# Substitutions in a minibinder against 8-oxo-dGTP diphosphatase

The target is 8-oxo-dGTP diphosphatase from Planctomycetota.

Target sequence: MVAVVARRSRLLLIRRSDQVSAPGKFCFPGGAIEEGETEEEAVVRELREELGVRVQPVRRVWESCTEWGVHLSWWQSRLADDAPIVPNAAEVSHIGWYTIPEILGLSDLLSSNRQFLQKVLAGDIQLDLEP

Starting binder sequence: SLKRDLEKRKRMLFEYIFEEILEQLRALSAAMADAASGGKGKPSKGGGMTEKQIESLAKAMMRIVIPIVNAIFDKLYEILKPLQ

Structure prediction before any mutation:
């Protein structure tokens, strides 16, 4: 699953550490759904584990499937509180809040995330930037 | 487990290969657009590939890559299984 966390017309992005796949790329936070876990439960768990934040999943905004059979669920979410973001340094080297144009200007953006945002701009995916 | 660990690593490898293919195809598309616009300074509409074309071609290339990587990881599992 992939978490799309919006606040004040900005989206939460991470930069991947050098210890994970596609190192140094910017992307939305996310991870695998564990056995017996709902998509919503995976969003809550992953953001707590990666970023130390509490979030409320709002809705699935997109589904995609990789050519190698990995299902991705894209969940719009919001912060549950104003507690500081505490990234897990083993997985995340940087966090930031960016507008969609700022994100699309990043040269190191993960390609699936670029595809997602292009679909948002085309009107194919609806996001609430002020949740 | 060994099987879960290998599946996770295989998925990471597929993601890496796909991202590299996309990056290389985007570079090729830019080179094609430059070649097509030589001497005229025209926008590259007809010279390069669209993002949709690049994605379609990358997916087609992945259909070749996937069975090769799967076969390699199946052999790796058989080699490593007795060492558990």
């Amino acid at each position: 699953m992939v978490a799309v966390v919006a606040r004040r017309s900005r989206l939460l992005l991470i930069r991947r550490s050098d210890q994970v796949s596609a190192p140094g790329k910017f992307c939305f936070p996310g991870g695998a759904i564990e056995e017996g876990e709902t998509e919503e439960e995976a969003v809550v768990r992953e953001l707590r584990e990666e970023l130390g934040v509490r979030v409320q999943p709002v809705r699935r905004v997109w589904e995609s499937c990789t050519e190698w059979g990995v299902h991705l669920s894209w969940w719009q979410s919001r912060l549950a509180d104003d507690a500081p973001i505490v990234p897990n340094a083993a997985e995340v080297s940087h966090i930031g809040w960016y507008t969609i144009p700022e994100i699309l200007g990043l040269s190191d953006l993960l390609s699936s995330n670029r595809q997602f945002l292009q679909k948002v701009l085309a009107g194919d995916i609806q996001l609430d930037l002020e949740p | 487990s060994l099987k879960r660990d290998l599946e996770k690593r295989k998925r990471m490898l597929f993601e890496y290969i796909f991202e590299e293919i996309l990056e290389q195809l985007r570079a090729l598309s830019a080179a094609m657009a430059d070649a097509a616009s030589g001497g005229k300074g025209k926008p590259s509409k007809g010279g390069g590939m669209t993002e949709k074309q690049i994605e379609s071609l990358a997916k087609a290339m992945m259909r070749i890559v996937i069975p090769i990587v799967n076969a390699i990881f199946d052999k790796l599992y058989e080699i490593l299984k007795p060492l558990q």

All structures and binding outcomes are computed predictions, not measurements.

## Trial 1: E55N and I64V

On binder helix 2, E55 grazes target Q115, and I64 has no consistent target contact. The E55N/I64V variant is predicted to be about as good a binder as the starting design, which remains the baseline, the best design so far. Neither new residue engages the target, which probably explains the tolerance.

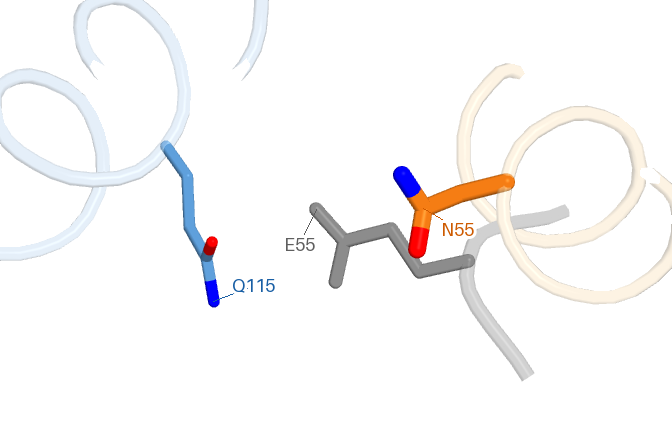
Binder substitution E55N near target Q115, with the old side chain gray, the new one orange and the target residue blue. Each close-up shows one of several predicted models, with close polar atoms joined by dashes; the description keeps to bonds found in a majority of the models.

## Trial 2: E15D and E19H

On binder helix 1, E15 forms a salt bridge with target R16 and a hydrogen bond with target S21. Binder E19 rests on target L110 and S111, hydrogen bonding to the serine's backbone and side chain. With E15D and E19H in place, predicted binding falls, and the baseline stands. The variant cannot be placed reliably on the target. Disruption of the polar contacts is a likely cause, though this trial cannot separate the substitutions.

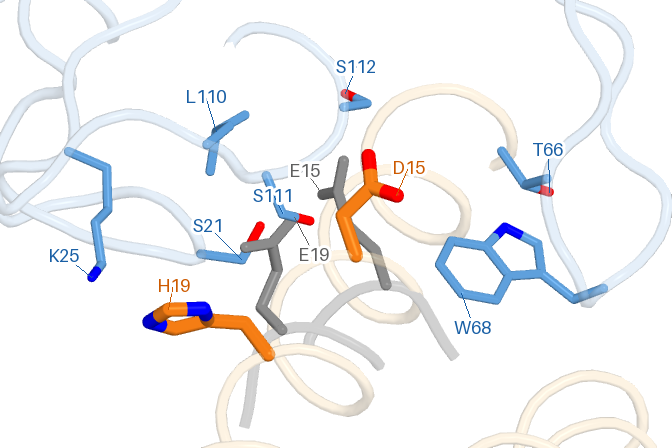
Binder substitutions E15D and E19H, with target residues including S21, L110 and S111.

## Trial 3: I66H

Binder I66, on helix 2, lies against target E67 and W68. Modelled binding is impaired in the I66H variant, which is set aside. No dependable binding geometry emerges, but a polar imidazole may cover the tryptophan less well than an aliphatic side chain does.

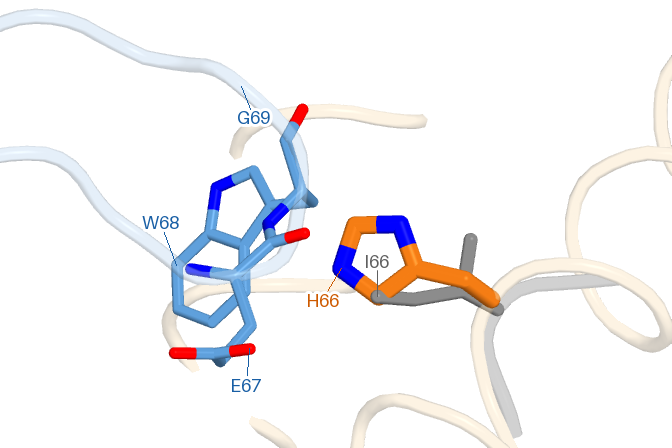
Binder substitution I66H, overlaid on the earlier design's pose, beside target E67, W68 and G69.

## Trial 4: Y16T

Binder Y16, on helix 1, makes no persistent contact with the target. Next to the baseline, the Y16T variant is predicted to bind better, and it becomes the new baseline. T16 hydrogen bonds to the backbone of target A22, and binder E15 gains contact with target L110. The short threonine plausibly offers a hydrogen bond close to the helix, where tyrosine's distant hydroxyl cannot.

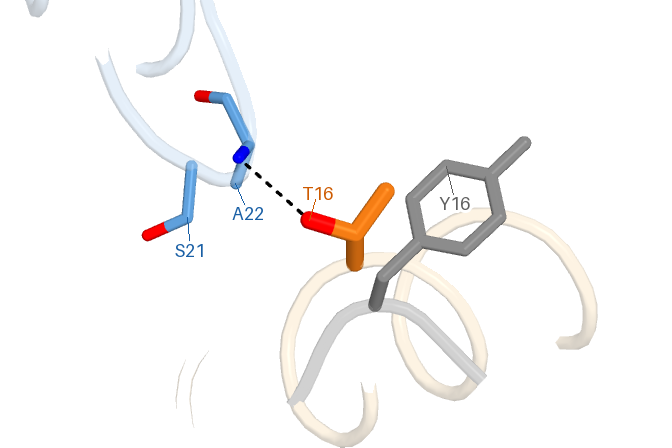
Binder substitution Y16T beside target S21 and A22.

## Trial 5: R11N

Binder R11, on helix 1, leans on target V70. The computed effect of R11N is strongly favorable for binding, and it joins Y16T in the baseline. N11 touches both target V70 and W68. A compact, neutral amide probably fits this largely nonpolar patch better than a long, charged arginine.

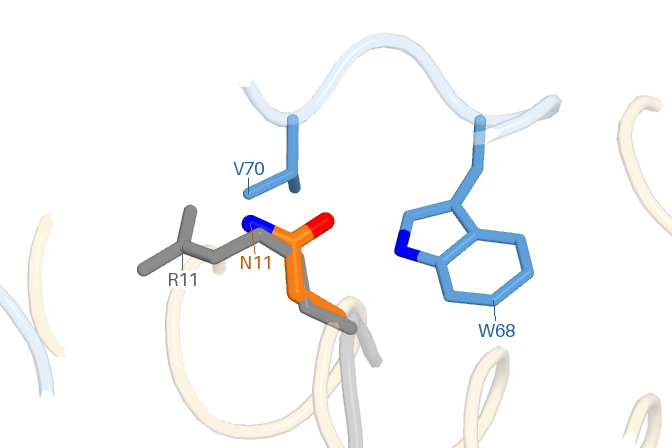
Binder substitution R11N beside target W68 and V70.

## Trial 6: E15D

Binder E15 now contacts target A22 and W68 while bonding to target R16 and S21. The E15D variant is predicted to be a far worse binder than the baseline and is dropped. D15 retains only the W68 contact. Binder N11 also loses target W68, binder T16 loses its hydrogen bond, and binder E19 no longer nestles against target S111. Aspartate preserves the charge but is one methylene shorter, so reach appears essential here.

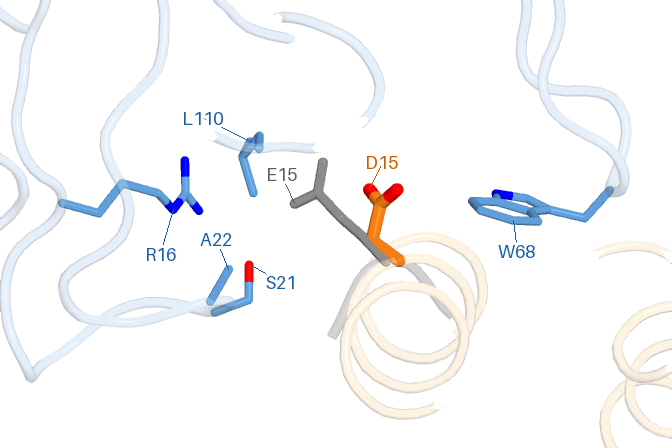
Binder substitution E15D among target R16, S21, A22, W68 and L110.

## Trial 7: I66T

Binder I66 still sits against target E67 and W68. With I66T in place, modelled binding falls sharply, so isoleucine stays. T66 only brushes W68, binder N11 loses that tryptophan, and binder E15 loses its hydrogen bond to target S21. Together with I66H, this suggests that the position needs nonpolar bulk, which threonine lacks despite its similar branching.

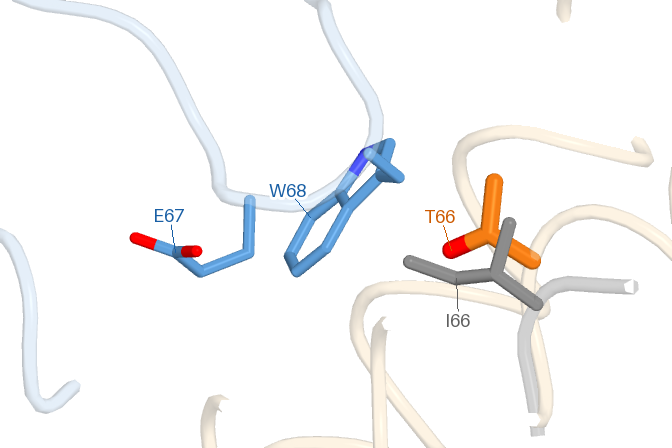
Binder substitution I66T beside target E67 and W68.

## Trial 8: M62Q

Binder M62, on helix 2, presses against target W68. In terms of predicted binding, the M62Q variant is severely impaired, and it is not kept. Its placement is too uncertain to assign contacts. Glutamine is about as long as methionine, so its polarity is the likelier problem beside the indole ring.

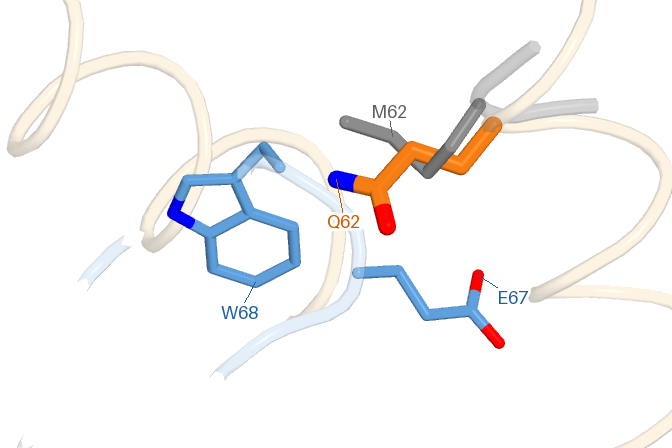
Binder substitution M62Q beside target E67 and W68.

## Trial 9: R4Y

Binder R4, early in helix 1, hydrogen bonds to the backbone of target I33. Compared with the baseline, the R4Y variant is expected to bind about equally well, and R4 is retained. Y4 preserves that bond, adds one to target E34 and lies against target E34 and E35. Binder S1 gains a hydrogen bond to target E35, and binder K8 meets target A32. The added contacts do not explain the level outcome, though this edge of the interface may contribute little.

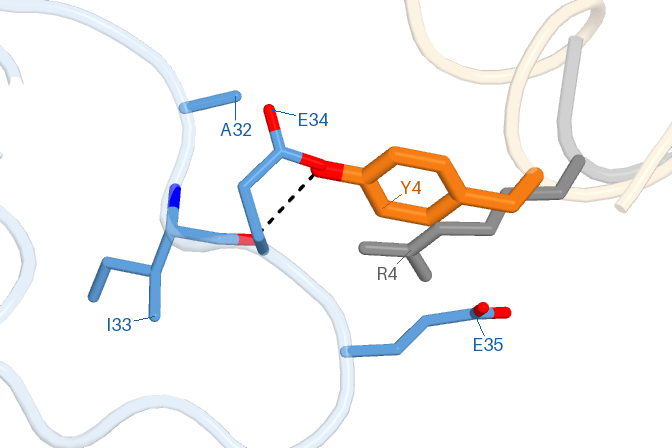
Binder substitution R4Y beside target A32, I33, E34 and E35.

## Trial 10: F18Q and R63L

Binder F18, on helix 1, rests on target W68, while R63, on helix 2, has no stable target partner in this baseline. The predicted effect of F18Q with R63L is strongly unfavorable for binding, and neither is kept. The variant has no reliable bound arrangement. Loss of aromatic contact with W68 is a plausible cause, but a contribution from R63L cannot be excluded.

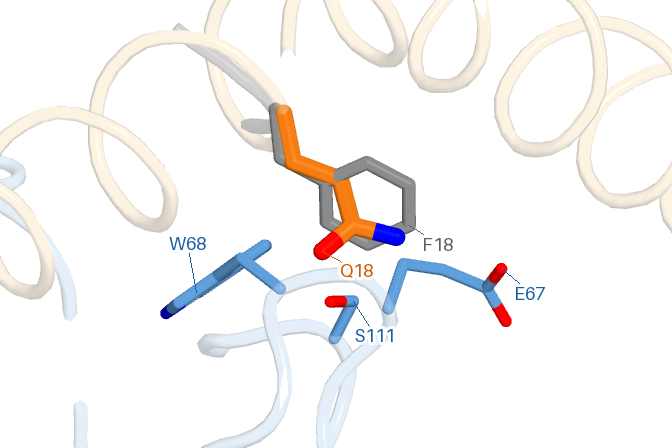
Binder substitution F18Q, overlaid on the earlier design's pose, with target E67, W68 and S111.

## Trial 11: L22R and K59S

Binder L22, on helix 1, skims target S111, and binder K59, on helix 2, lies along target E67 and forms a salt bridge with it. The L22R/K59S variant is modelled as a worse binder than the baseline and is discarded. R22 contacts S111 and hydrogen bonds to the backbone of target L109, but approaches the positive charge of target R114. S59 touches E67 without the salt bridge.

Elsewhere, binder F18 gains contact with target S111, while binder E19 loses a hydrogen bond to it. Binder E23 pairs with target K25 but nears the negative target D108. Repulsion and lost bonds may together outweigh the gains.

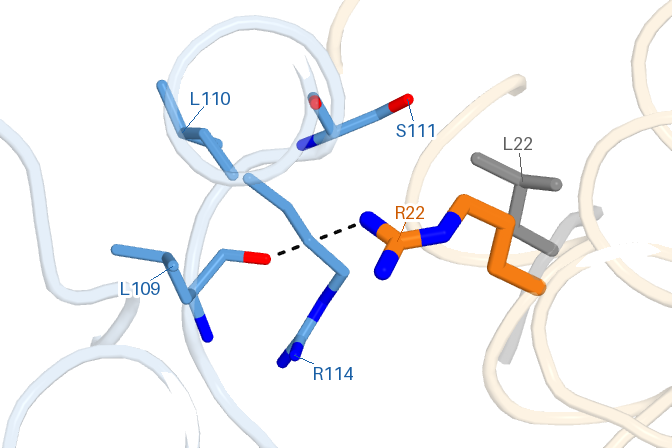
Binder substitution L22R near target L109, L110, S111 and R114.

## Trial 12: F18R

Binder F18 sets its ring against target W68. With F18R in place, computed binding falls, so phenylalanine stays. R18 still touches W68 and adds a salt bridge with target E67, which binder M62 now also contacts. The new charge pair apparently cannot replace aromatic packing, a reading consistent with the variant containing F18Q.

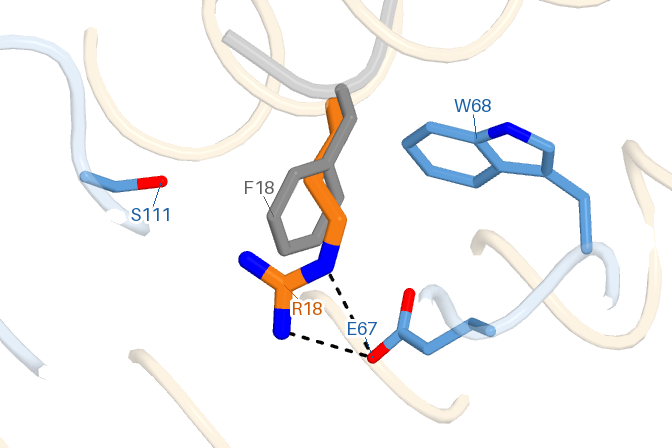
Binder substitution F18R with target E67, W68 and S111.

## Trial 13: E19L

In this baseline, binder E19 forms a salt bridge with target K25, alongside its contact with target L110 and hydrogen bonds to target S111. Predicted binding is heavily impaired in the E19L variant, and the baseline holds. The bound geometry is uncertain, but leucine's side chain can form neither hydrogen bonds nor a salt bridge, which likely accounts for the loss.

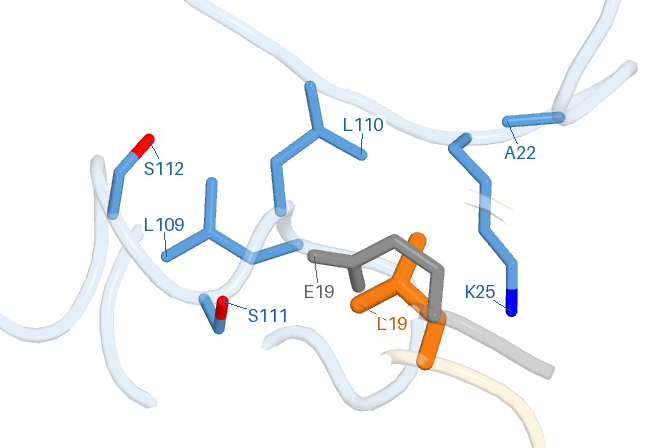
Binder substitution E19L, with target residues including K25, L110 and S111.

## Trial 14: E15D and E19D

Binder E15 bonds to target R16 and S21, and binder E19 to target K25 and S111. Relative to the baseline, the E15D/E19D variant is predicted to bind far worse and is not adopted. The binder shifts, leaving D15 against target W68 and D19 against target S111 without those bonds. Binder N11 loses target W68, and binder T16 loses its bond to target A22.

New contacts from binder L22, E23 and M62 to target S111, K25 and E67, respectively, seem not to compensate. Because E15D alone brings a large predicted loss, the cost of E19D remains unknown.

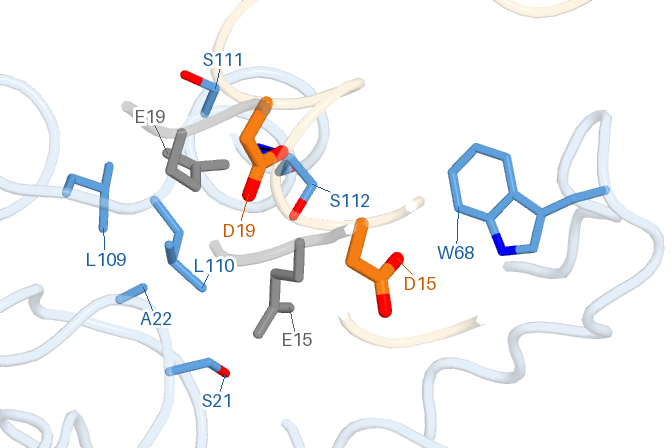
Binder substitutions E15D and E19D, with target residues including S21, W68 and S111.

## Trial 15: M12E and E23D

On binder helix 1, M12 lies against target S21, and E23 has no lasting target contact. The modelled effect of M12E with E23D is favorable for binding, and both enter the baseline. E12 maintains the S21 contact, while D23 forms a salt bridge with target K25. That charge pair may help, as may a more polar neighbor for the serine, but neither substitution is tested alone.

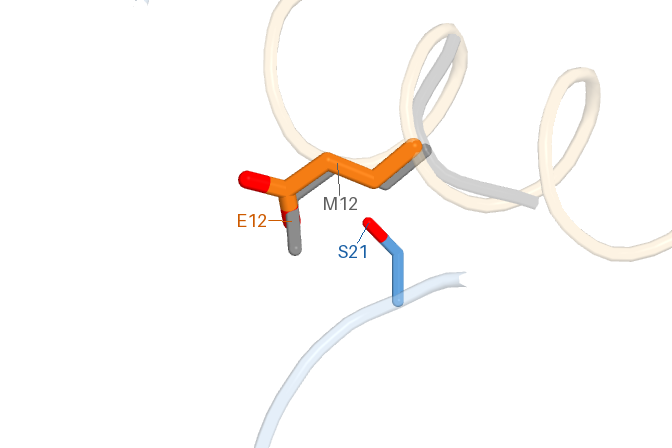
Binder substitution M12E beside target S21.

## Trial 16: E15Q and E19S

Binder E15 retains its bonds to target R16 and S21, while binder E19 now contacts target A22 and L110 and hydrogen bonds to target S111. The E15Q/E19S variant is predicted to be a much worse binder than the baseline and is dropped. No trustworthy placement is found. Glutamine keeps the length but removes the charge, and serine gives up both, so weakened polar anchoring is the likely reason.

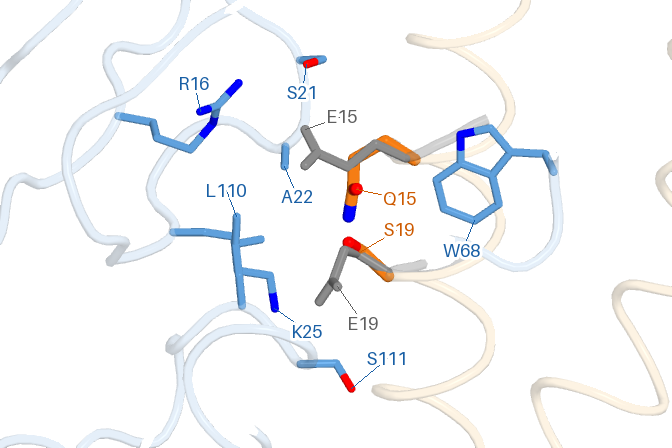
Binder substitutions E15Q and E19S, with target residues including R16, S21, L110 and S111.

## Trial 17: E15M and E19W

The same binder glutamates supply polar bonds to target R16, S21 and S111. With E15M and E19W in place, expected binding falls steeply, and both glutamates stay. M15 touches only target W68, while W19 spreads over target A22, K25, D108, L109 and L110. Binder E12 loses target S21, and binder T16 loses its hydrogen bond. Broad nonpolar contact seems a poor replacement for the polar network.

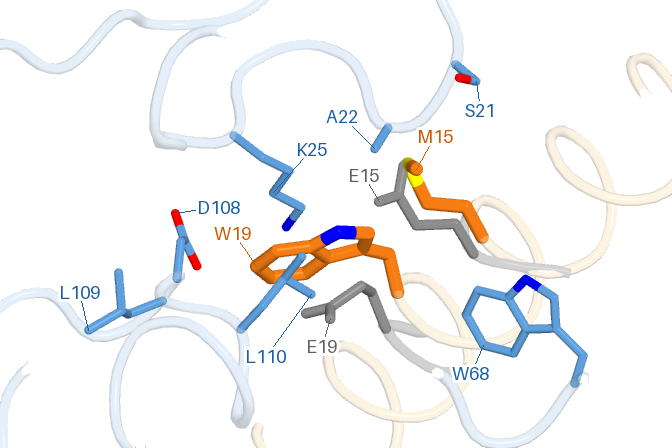
Binder substitutions E15M and E19W, with target residues including A22, K25, W68 and L110.

## Trial 18: F14L and T16L

On binder helix 1, F14 abuts target W68, and T16 hydrogen bonds to the backbone of target A22. Computed binding is impaired in the F14L/T16L variant, leaving the baseline unchanged. L14 still meets W68, but L16 only grazes target S21, A22 and P23, and binder E15 loses its contact with target A22. Like tyrosine, leucine at position 16 misses the hydrogen bond, although removing the F14 ring may also matter.

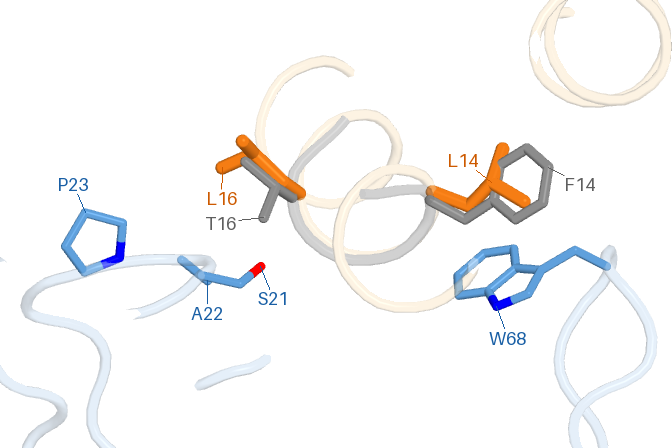
Binder substitutions F14L and T16L with target S21, A22, P23 and W68.

## Final design

The best design is the trial 15 variant, carrying R11N, M12E, Y16T and E23D. It is predicted to bind far better than the starting design, and its interface is modelled with confidence.

Final binder sequence: SLKRDLEKRKNELFETIFEEILDQLRALSAAMADAASGGKGKPSKGGGMTEKQIESLAKAMMRIVIPIVNAIFDKLYEILKPLQ

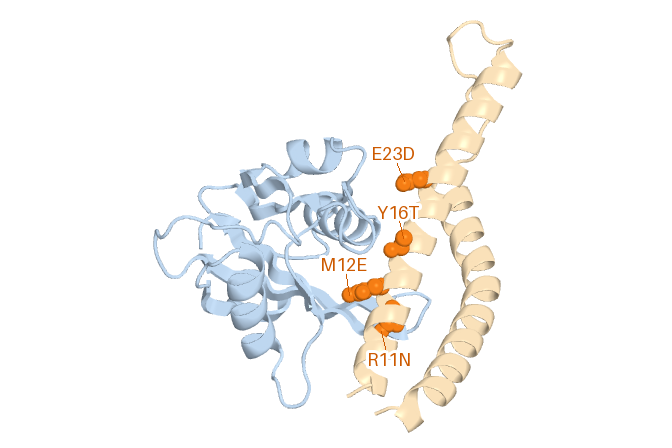
The whole final complex, with the target pale blue, the binder pale orange and side chains that differ from the start as orange spheres.

## What this target wants from a binder

The predictions favor a largely nonpolar cradle around target W68, built from binder F14, F18, M62 and I66. Polar or charged replacements at 18, 62 and 66 are best avoided, while the need for an aromatic ring at 14 is unresolved. At binder position 11, beside target W68 and V70, compact asparagine is strongly preferred to arginine.

They also favor glutamates at binder positions 15 and 19, the first reaching target R16 and S21 and the second target S111. Every variant that shortens, neutralizes or makes these side chains hydrophobic has weaker predicted binding. Threonine at binder position 16 adds a bond to the backbone of target A22, and binder E12 and D23 are favored as a pair, facing target S21 and K25.

Binder positions 4, 55 and 64 tolerate the substitutions tried. Extra contacts alone do not ensure better predicted binding, particularly when they cost an existing polar bond or bring like charges together.